Client: The target is an N-acetylmuramoyl-L-alanine amidase from Verrucomicrobiota: MNPPTIIINEDHWIAGVQRDPIATSREMPVRRCVVNHFTGGATGTSSIGAMRQCGVSAHVVIDRDGTITQCVPFNRAAAHAGVSRWRDPKTGTLYTFGNTFAIGIEIANAGSDPGALTWARKQPGFASIRARHANGGAVLEWECFPAAQIEAVTALNEALVQRYNLDDVTGHDCIAAERKDDPGPAFPMQAIREACGFSGLPEVHRA

The starting nanobody, numbered sequentially rather than by an antibody scheme, is: EVQLVESGGGVVQPGGSLRLSCVASRIIVSLTSMAWYRQTPGNQRDWLATILDRSDKAYADSVKGRFTVSRDNAKNTVYLQMNSLRPEDTALYYCRDLLFQYWGQGTLVTVSS

Structure prediction before any mutation:
């Protein structure tokens, strides 16, 4: 099967994907990196509703079947990263508050909550691993990301890096390691970074 | 900023009941997955119950049949109804949202034998 080419228009929307706009108050004239997240919930659609009502957002939500929904154009800030720290690997400059410079991708996935996993186990293609998060803690069960979802996430990360000449692809658990565990140890961060032309794993910051 | 405020803890005799409340701000509890955990001194937080954003519920084996998670959308509140309480249920009880991963401050439940 041929995954669609991801084309990002001059208005900073992905051509031909679902749109479900969430209101934003700030421009983001410079994009520096991608931050990947998991939702901790059931579906991508239910997470969009929650984000809108709670006054938070992500640029893109990707469901388990690989369906892409864009909520915020990439020239506007989305409220996804909060208090965070990120060092630009090209310049060494430390930035704080990731909402001002990072594109946020929310990926539908239960994470490690046993209750959310009980629901996820009933879904087609469910798989999990047992792992300790790189940031520490106990060995937990983590929902894996289905192949169609990873294909979509990888393609989107590649397109964003190329379109905006981004300096990094990272995760919420790397820019806010003290309070966040997404996208977690089941997320193929190294493979996605390598597809984007980066090496290894992202730098981890306490925030 | 998201805030979760637990209440309803207290001292109760074995066999008694309590209802814990978690009032949320900046989160709509009918649209988010919410969980209850508890913690005793020197131990990690233990998962108890989750109510998903689609209202499916799950429970730890240790509390199944005794505890019930529910929500009141009009009050933006999640509840943990605890029945047939035992001394080992003594702990600090927390609610958590699963989307943003915030914790409340906790409410203390003491079951005295």
């Amino acid at each position: 099967m041929n995954p669609p080419t991801i084309i990002i228009n001059e208005d900073h929307w992905i051509a031909g994907v679902q749109r479900d706009p969430i209101a934003t108050s700030r421009e983001m004239p410079v994009r520096r990196c991608v931050v990947n997240h998991f939702t901790g919930g059931a579906t991508g659609t239910s997470s969009i509703g929650a984000m809108r009502q709670c006054g938070v957002s992500a640029h893109v939500v990707i469901d388990r079947d690989g369906t892409i929904t864009q909520c915020v154009p990439f020239n506007r800030a989305a409220a996804h990263a909060g208090v965070s720290r990120w060092r630009d690997p090209k310049t060494g400059t430390l930035y704080t508050f990731g909402n001002t410079f990072a594109i946020g991708i929310e990926i539908a996935n239960a994470g490690s909550d046993p209750g959310a996993l009980t629901w996820a186990r009933k879904q087609p293609g469910f798989a999990s691993i047992r792992a300790r998060h790189a940031n520490g803690g106990a060995v937990l069960e983590w929902e894996c990301f289905p192949a169609a979802q990873i294909e979509a996430v990888t393609a989107l990360n590649e397109a964003l890096v190329q379109r905006y000449n981004l300096d990094d692809v990272t995760g919420h658990d790397c820019i806010a390691a003290e309070r966040k565990d997404d996208p977690g140890p089941a997320f193929p961060m190294q493979a996605i970074r390598e597809a984007c032309g980066f090496s290894g794993l992202p730098e981890v910051h306490r925030a | 900023e998201v805030q979760l405020v637990e209440s309803g803890g207290g001292v109760v005799q074995p066999g008694g009941s309590l209802r814990l409340s978690c009032v949320a701000s900046r989160i709509i509890v009918s649209l988010t997955s919410m969980a209850w955990y508890r913690q005793t001194p020197g131990n990690q937080r233990d998962w108890l119950a989750t109510i998903l954003d689609r209202s499916d519920k799950a429970y730890a084996d240790s509390v199944k049949g005794r505890f019930t998670v529910s929500r009141d959308n009009a009050k933006n509140t999640v509840y943990l109804q605890m029945n047939s309480l035992r001394p080992e249920d003594t702990a600090l009880y927390y609610c958590r949202d699963l989307l943003f991963q915030y914790w409340g401050q906790g409410t203390l439940v003491t079951v005295s034998s």

Consultant: All structures and binding outcomes here are computed predictions, and none has been measured.

Client: The first trial changes leucine 98 to arginine in the binder's CDR3, where the leucine rests against target Asp113. Does predicted binding go up, go down, or stay flat?

Consultant: Down, sharply, so the starting design remains the parent sequence. The variant has no reliable binding pose. A positive charge beside an aspartate looks attractive, but arginine may simply not fit the space leucine occupies.

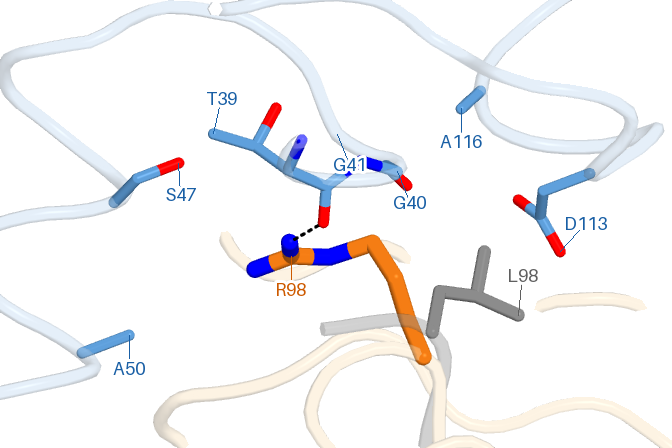
Leucine 98 to arginine near target Gly40, Asp113 and Ala116, with the old side chain gray, the new one orange and target residues blue. Only one of the repeated predictions is pictured each time, with dashes for its possible hydrogen bonds; the text counts only contacts that most of the models share.

Client: Also in CDR3, Gln101 lies against target Lys180 and hydrogen-bonds to the side chain and backbone of Asp181. Is glutamine 101 to aspartate affinity-enhancing, affinity-reducing, or neutral?

Consultant: Affinity-reducing in the prediction, and it is not kept. Its placement is uncertain, but a shorter side chain could miss those hydrogen bonds while bringing negative charge toward target Asp181.

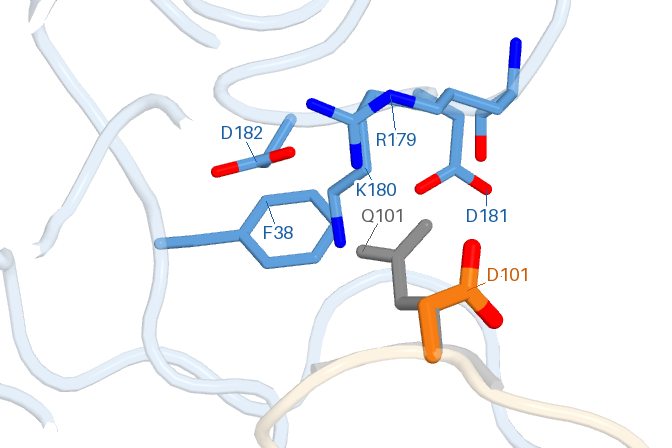
Glutamine 101 to aspartate beside target Lys180, Asp181 and Asp182.

Client: Back at the contact with target Asp113, would leucine 98 to methionine bind weaker than the parent sequence, or stronger?

Consultant: Much weaker, the prediction says, so leucine stays. No dependable pose emerges. Since methionine is also hydrophobic, leucine's branched shape probably matters.

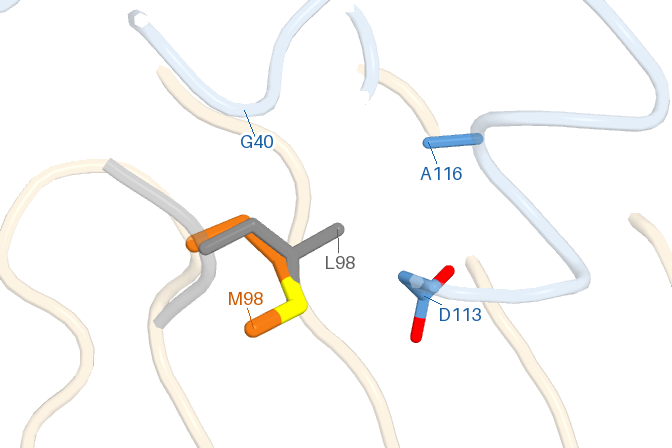
Leucine 98 to methionine, overlaid on the parent's pose, near target Gly40, Asp113 and Ala116.

Client: Take leucine 31 to tyrosine in CDR1 with arginine 54 to lysine in CDR2. The leucine touches target Ala50 and Gln53, and the arginine touches target Ala42. Does the pair gain or lose affinity?

Consultant: Neither; predicted affinity is about unchanged, and the parent sequence stands. Tyrosine reaches the same helix residues, while lysine makes no lasting contact. Both substitutions could be tolerated, or their effects could cancel.

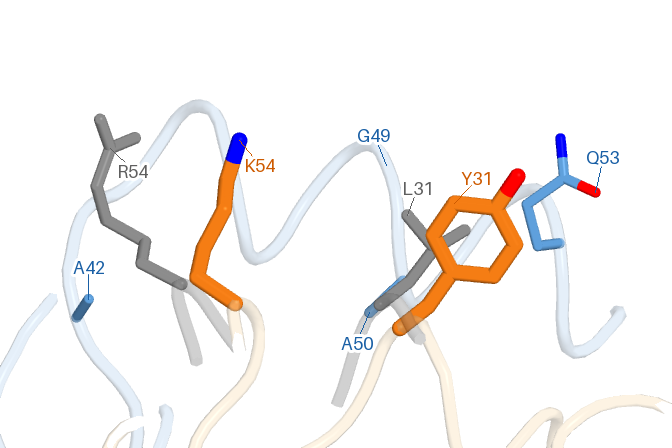
Leucine 31 to tyrosine and arginine 54 to lysine, with target Ala42, Ala50 and Gln53.

Client: Arg26 in CDR1 only grazes target Cys54. Up, down, or flat for arginine 26 to phenylalanine?

Consultant: Flat, as modelled, and it is not adopted. Phenylalanine makes similarly faint contact, which suggests the position is too peripheral for this swap to matter.

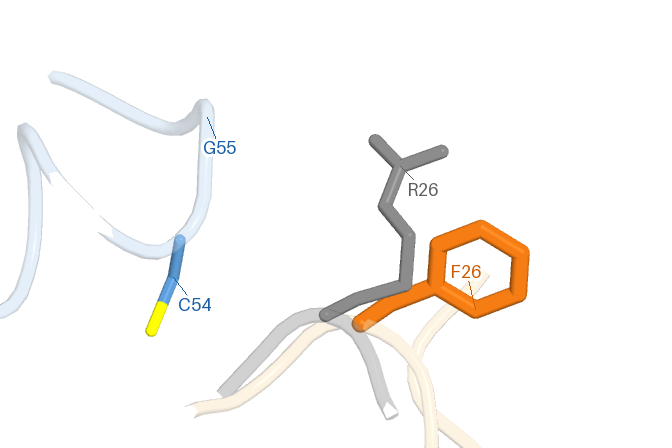
Arginine 26 to phenylalanine near target Cys54 and Gly55.

Client: How would you classify leucine 31 to valine alone, at the CDR1 contact with target Ala50 and Gln53?

Consultant: Strongly affinity-enhancing by prediction, and it becomes the parent sequence. Valine keeps those partners, while binder Ile27 loses target Cys54 and binder Leu99 loses target Thr39. The contacts alone don't explain the gain. Perhaps a compact, beta-branched residue seats the loop better against the helix.

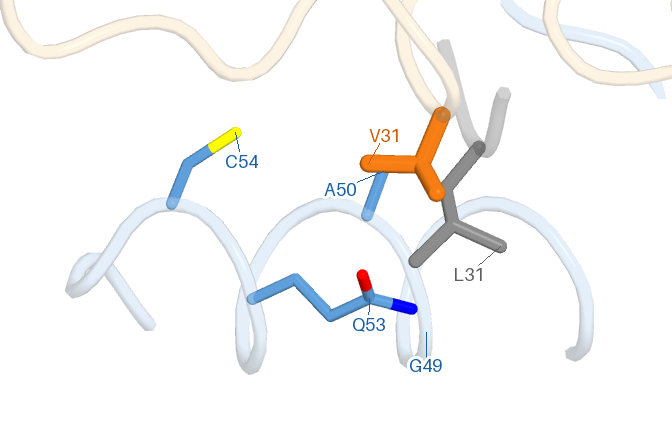
Leucine 31 to valine beside target Ala50, Gln53 and Cys54.

Client: Now combine arginine 54 to phenylalanine with leucine 98 to asparagine, replacing the residues that meet target Ala42 and Asp113, respectively. Weaker or stronger?

Consultant: Most likely far weaker, with no convincing pose predicted, so neither is kept. The earlier results at binder position 98 make asparagine a suspect, but this trial cannot separate the two.

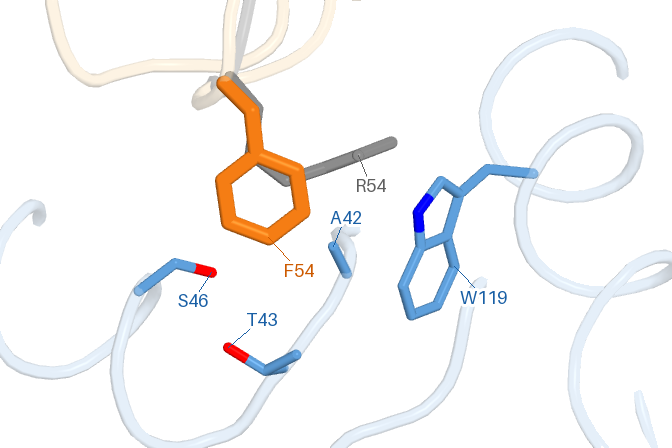
Arginine 54 to phenylalanine near target Ala42, Ser46 and Trp119.

Client: Thr50 in CDR2 hydrogen-bonds to target Asp113 and sits against Gly115. Does threonine 50 to asparagine gain or lose affinity?

Consultant: It loses a great deal of predicted affinity, and threonine stays. The new contacts are unresolved. Asparagine can donate hydrogen bonds too, but probably cannot match the placement of threonine's hydroxyl so close to the start of a target helix.

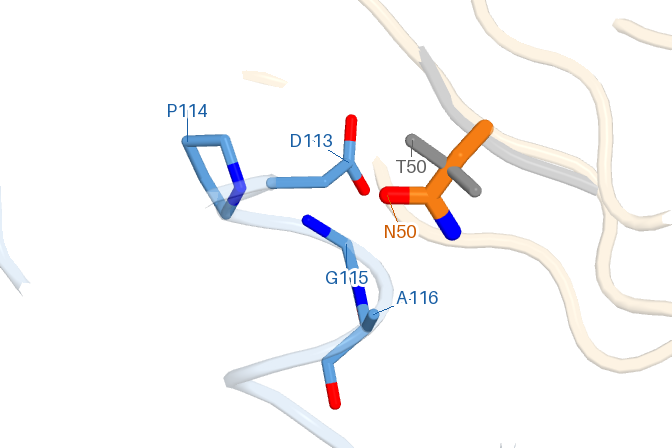
Threonine 50 to asparagine, overlaid on the parent's pose, near target Asp113 and Gly115.

Client: Asp53 in CDR2 hydrogen-bonds to target Ser46. Does aspartate 53 to serine send binding up or down, or leave it flat?

Consultant: Far down in the prediction, so it is dropped. Serine finds no steady partner, and binder Leu52, Arg54 and Ala58 lose target Ala116, Ala42 and Gly115, respectively, although binder Leu99 picks up target Ala50. Aspartate may anchor CDR2 through a bond that serine is too short to make.

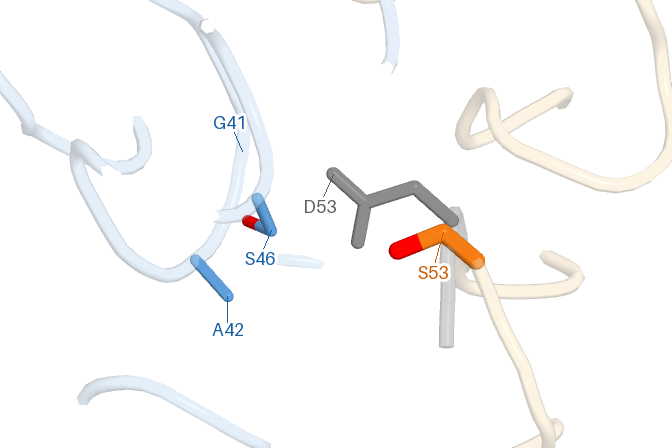
Aspartate 53 to serine beside target Gly41, Ala42 and Ser46.

Client: The neighboring binder residue, Leu52, nestles against target Ala116 and Trp119. Is leucine 52 to phenylalanine enhancing, reducing, or neutral?

Consultant: Strongly affinity-reducing, as computed, and leucine is retained. There is no trustworthy pose to inspect, but a rigid ring may be too bulky here, even with a tryptophan nearby to stack against.

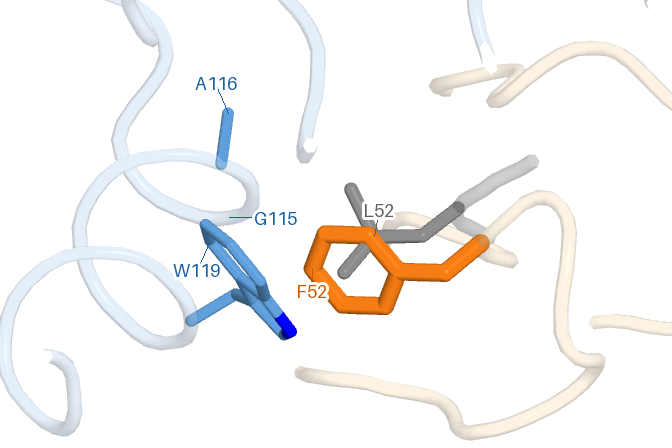
Leucine 52 to phenylalanine near target Gly115, Ala116 and Trp119.

Client: Consider serine 33 to asparagine with threonine 50 to isoleucine. The CDR1 serine brushes target Gly40 and Gly41, and the threonine bonds to target Asp113. Weaker or stronger than the parent sequence?

Consultant: Much weaker is the expectation, and both are discarded. The complex has no settled arrangement. Isoleucine lacks the hydroxyl for that bond, and asparagine might crowd the target's glycine loop; either could be responsible.

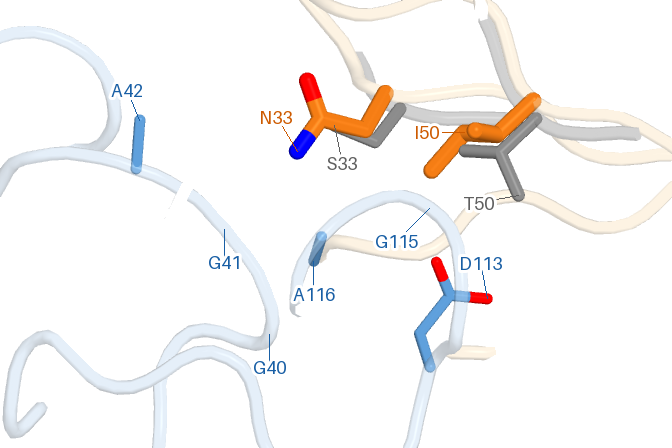
Threonine 50 to isoleucine and serine 33 to asparagine, with target Gly40, Gly41 and Asp113.

Client: What about arginine 54 to tyrosine, at target Ala42, plus glutamine 101 to glutamate, at target Lys180 and Asp181? Is affinity gained or lost?

Consultant: The prediction is a heavy loss, so the parent sequence stands. Tyrosine touches target Ala42 and Ser46. Glutamate forms a salt bridge with target Lys180 and keeps the bond to Asp181's backbone, but its charge sits close to Asp181 and Asp182. Repulsion plausibly outweighs the salt bridge, in line with the aspartate result, though tyrosine may contribute.

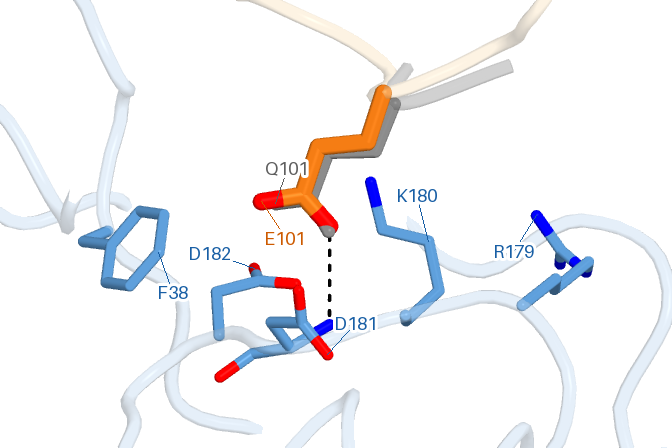
Glutamine 101 to glutamate among target Lys180, Asp181 and Asp182.

Client: Up, down, or flat for leucine 98 to serine, again where the binder meets target Asp113?

Consultant: Steeply down by prediction, and it is not kept. No clear pose results. Charged, polar and flexible hydrophobic replacements all fare badly, which points to a need for leucine's particular shape.

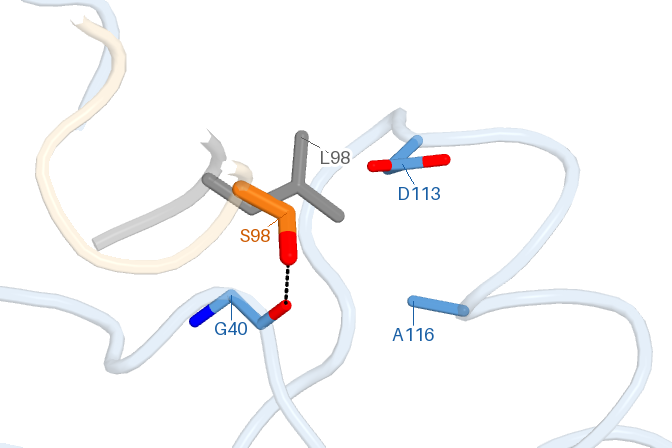
Leucine 98 to serine near target Gly40, Asp113 and Ala116.

Client: In the parent sequence, Ile28 of CDR1 leans on target Gln53 and Cys54. How do you classify isoleucine 28 to valine?

Consultant: Affinity-enhancing, as modelled, and it is carried forward. Valine touches the same residues, so the contacts offer no clear explanation. Trimming one carbon may ease the fit against this helix.

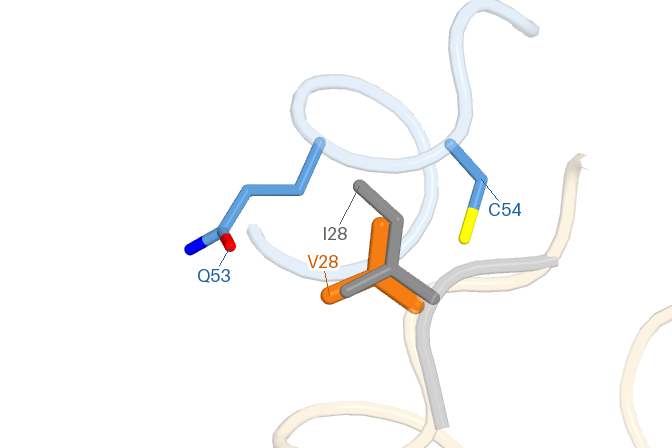
Isoleucine 28 to valine beside target Gln53 and Cys54.

Client: Ala58 in CDR2 contacts target Thr118. Would alanine 58 to phenylalanine bind weaker or stronger?

Consultant: Stronger, according to the prediction, and it joins the parent sequence. The ring spreads across target Gly115, Thr118 and Trp119. It probably covers helix surface that alanine cannot reach, helped by glycine's lack of a side chain.

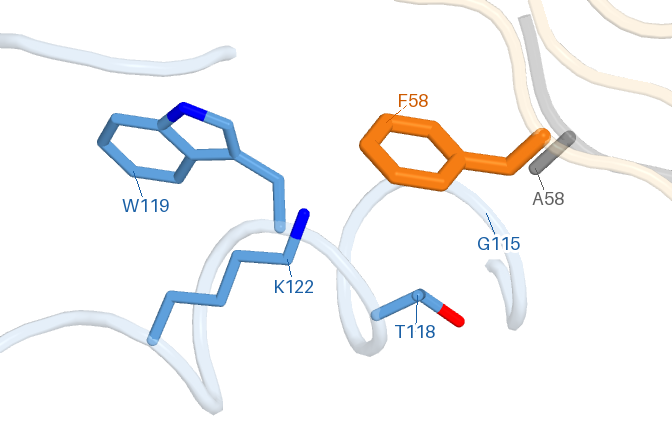
Alanine 58 to phenylalanine with target Gly115, Thr118, Trp119 and Lys122.

Client: Pair leucine 98 to methionine with glutamine 101 to histidine. The leucine meets target Asp113, while the glutamine touches target Lys180 and now hydrogen-bonds to Asp181 and Asp182. A gain or a loss?

Consultant: A large predicted loss, and neither is adopted. Methionine still reaches target Asp113, while histidine lies against target Phe38 and Asp182 without glutamine's hydrogen bonds. Elsewhere, binder Ile27 and Leu99 gain helix contacts, but binder Asp53 and Arg54 lose target Ala42, and binder Phe100 loses target Cys54. The missing bonds may hurt, but methionine alone is damaging in an earlier parent, so histidine's share is unclear.

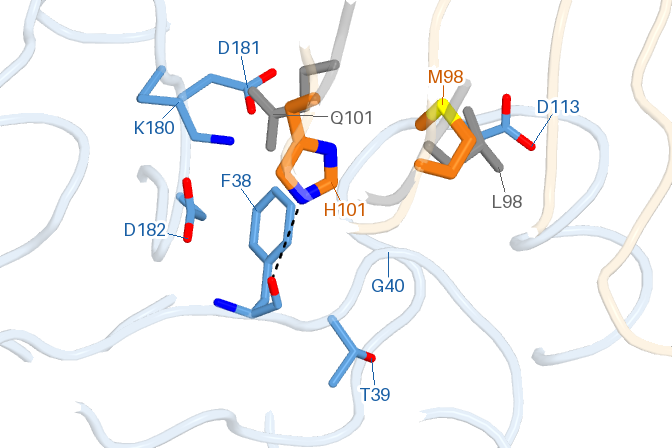
Glutamine 101 to histidine and leucine 98 to methionine, with target Phe38, Asp113, Asp181 and Asp182.

Client: Take threonine 32 to valine with phenylalanine 100 to leucine. The CDR1 threonine skims target Ala50 and Cys54. The CDR3 phenylalanine touches target Cys54 and Val56, and its backbone hydrogen-bonds to target Lys180. Up, down, or flat?

Consultant: Up, in the prediction, and both are kept. Valine's contact remains faint, while leucine preserves the Val56 contact and the backbone bond but gives up Cys54. The ring appears dispensable, though the contacts don't explain the gain and neither substitution can take sole credit.

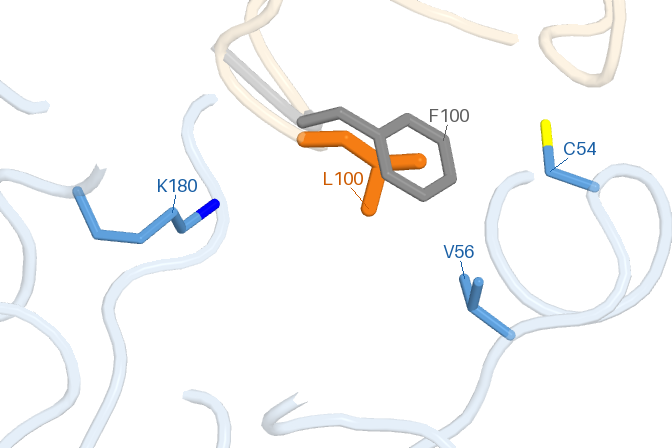
Phenylalanine 100 to leucine near target Cys54, Val56 and Lys180.

Client: Which design is best overall?

Consultant: That one, with a confidently modelled interface and far better predicted binding than the start. It carries Val28, Val31, Val32, Phe58 and Leu100: EVQLVESGGGVVQPGGSLRLSCVASRIVVSVVSMAWYRQTPGNQRDWLATILDRSDKFYADSVKGRFTVSRDNAKNTVYLQMNSLRPEDTALYYCRDLLLQYWGQGTLVTVSS

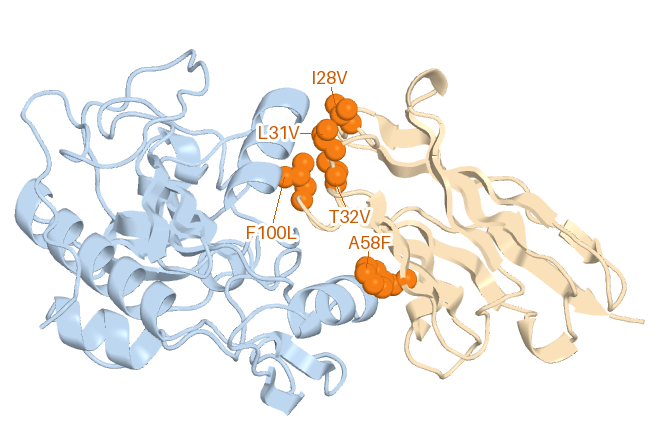
The whole final complex, with the target pale blue, the binder pale orange and side chains that differ from the start as orange spheres.

Client: So what does this target want from a binder?

Consultant: Around target Asp113, the predictions favor binder Leu98 for shape and Thr50 for its hydroxyl. Framework Tyr37 also bonds to that aspartate, and framework Trp47 covers target Pro114 and Gly115, though no trial tests either. The other favored polar anchors are binder Asp53, reaching target Ser46, and the neutral amide of binder Gln101, facing target Asp181 and Asp182.

For packing, they favor compact valines at binder positions 28 and 31 against the target helix bearing Ala50, Gln53 and Cys54. Against the target's Trp119 helix, they favor leucine at binder position 52 and an aromatic ring at 58. Leucine seems sufficient at binder position 100, where the backbone supplies the hydrogen bond.

On the binder, the predictions argue against replacing Leu98 or Thr50, shortening Asp53, putting a ring at 52, or placing negative charge at 101.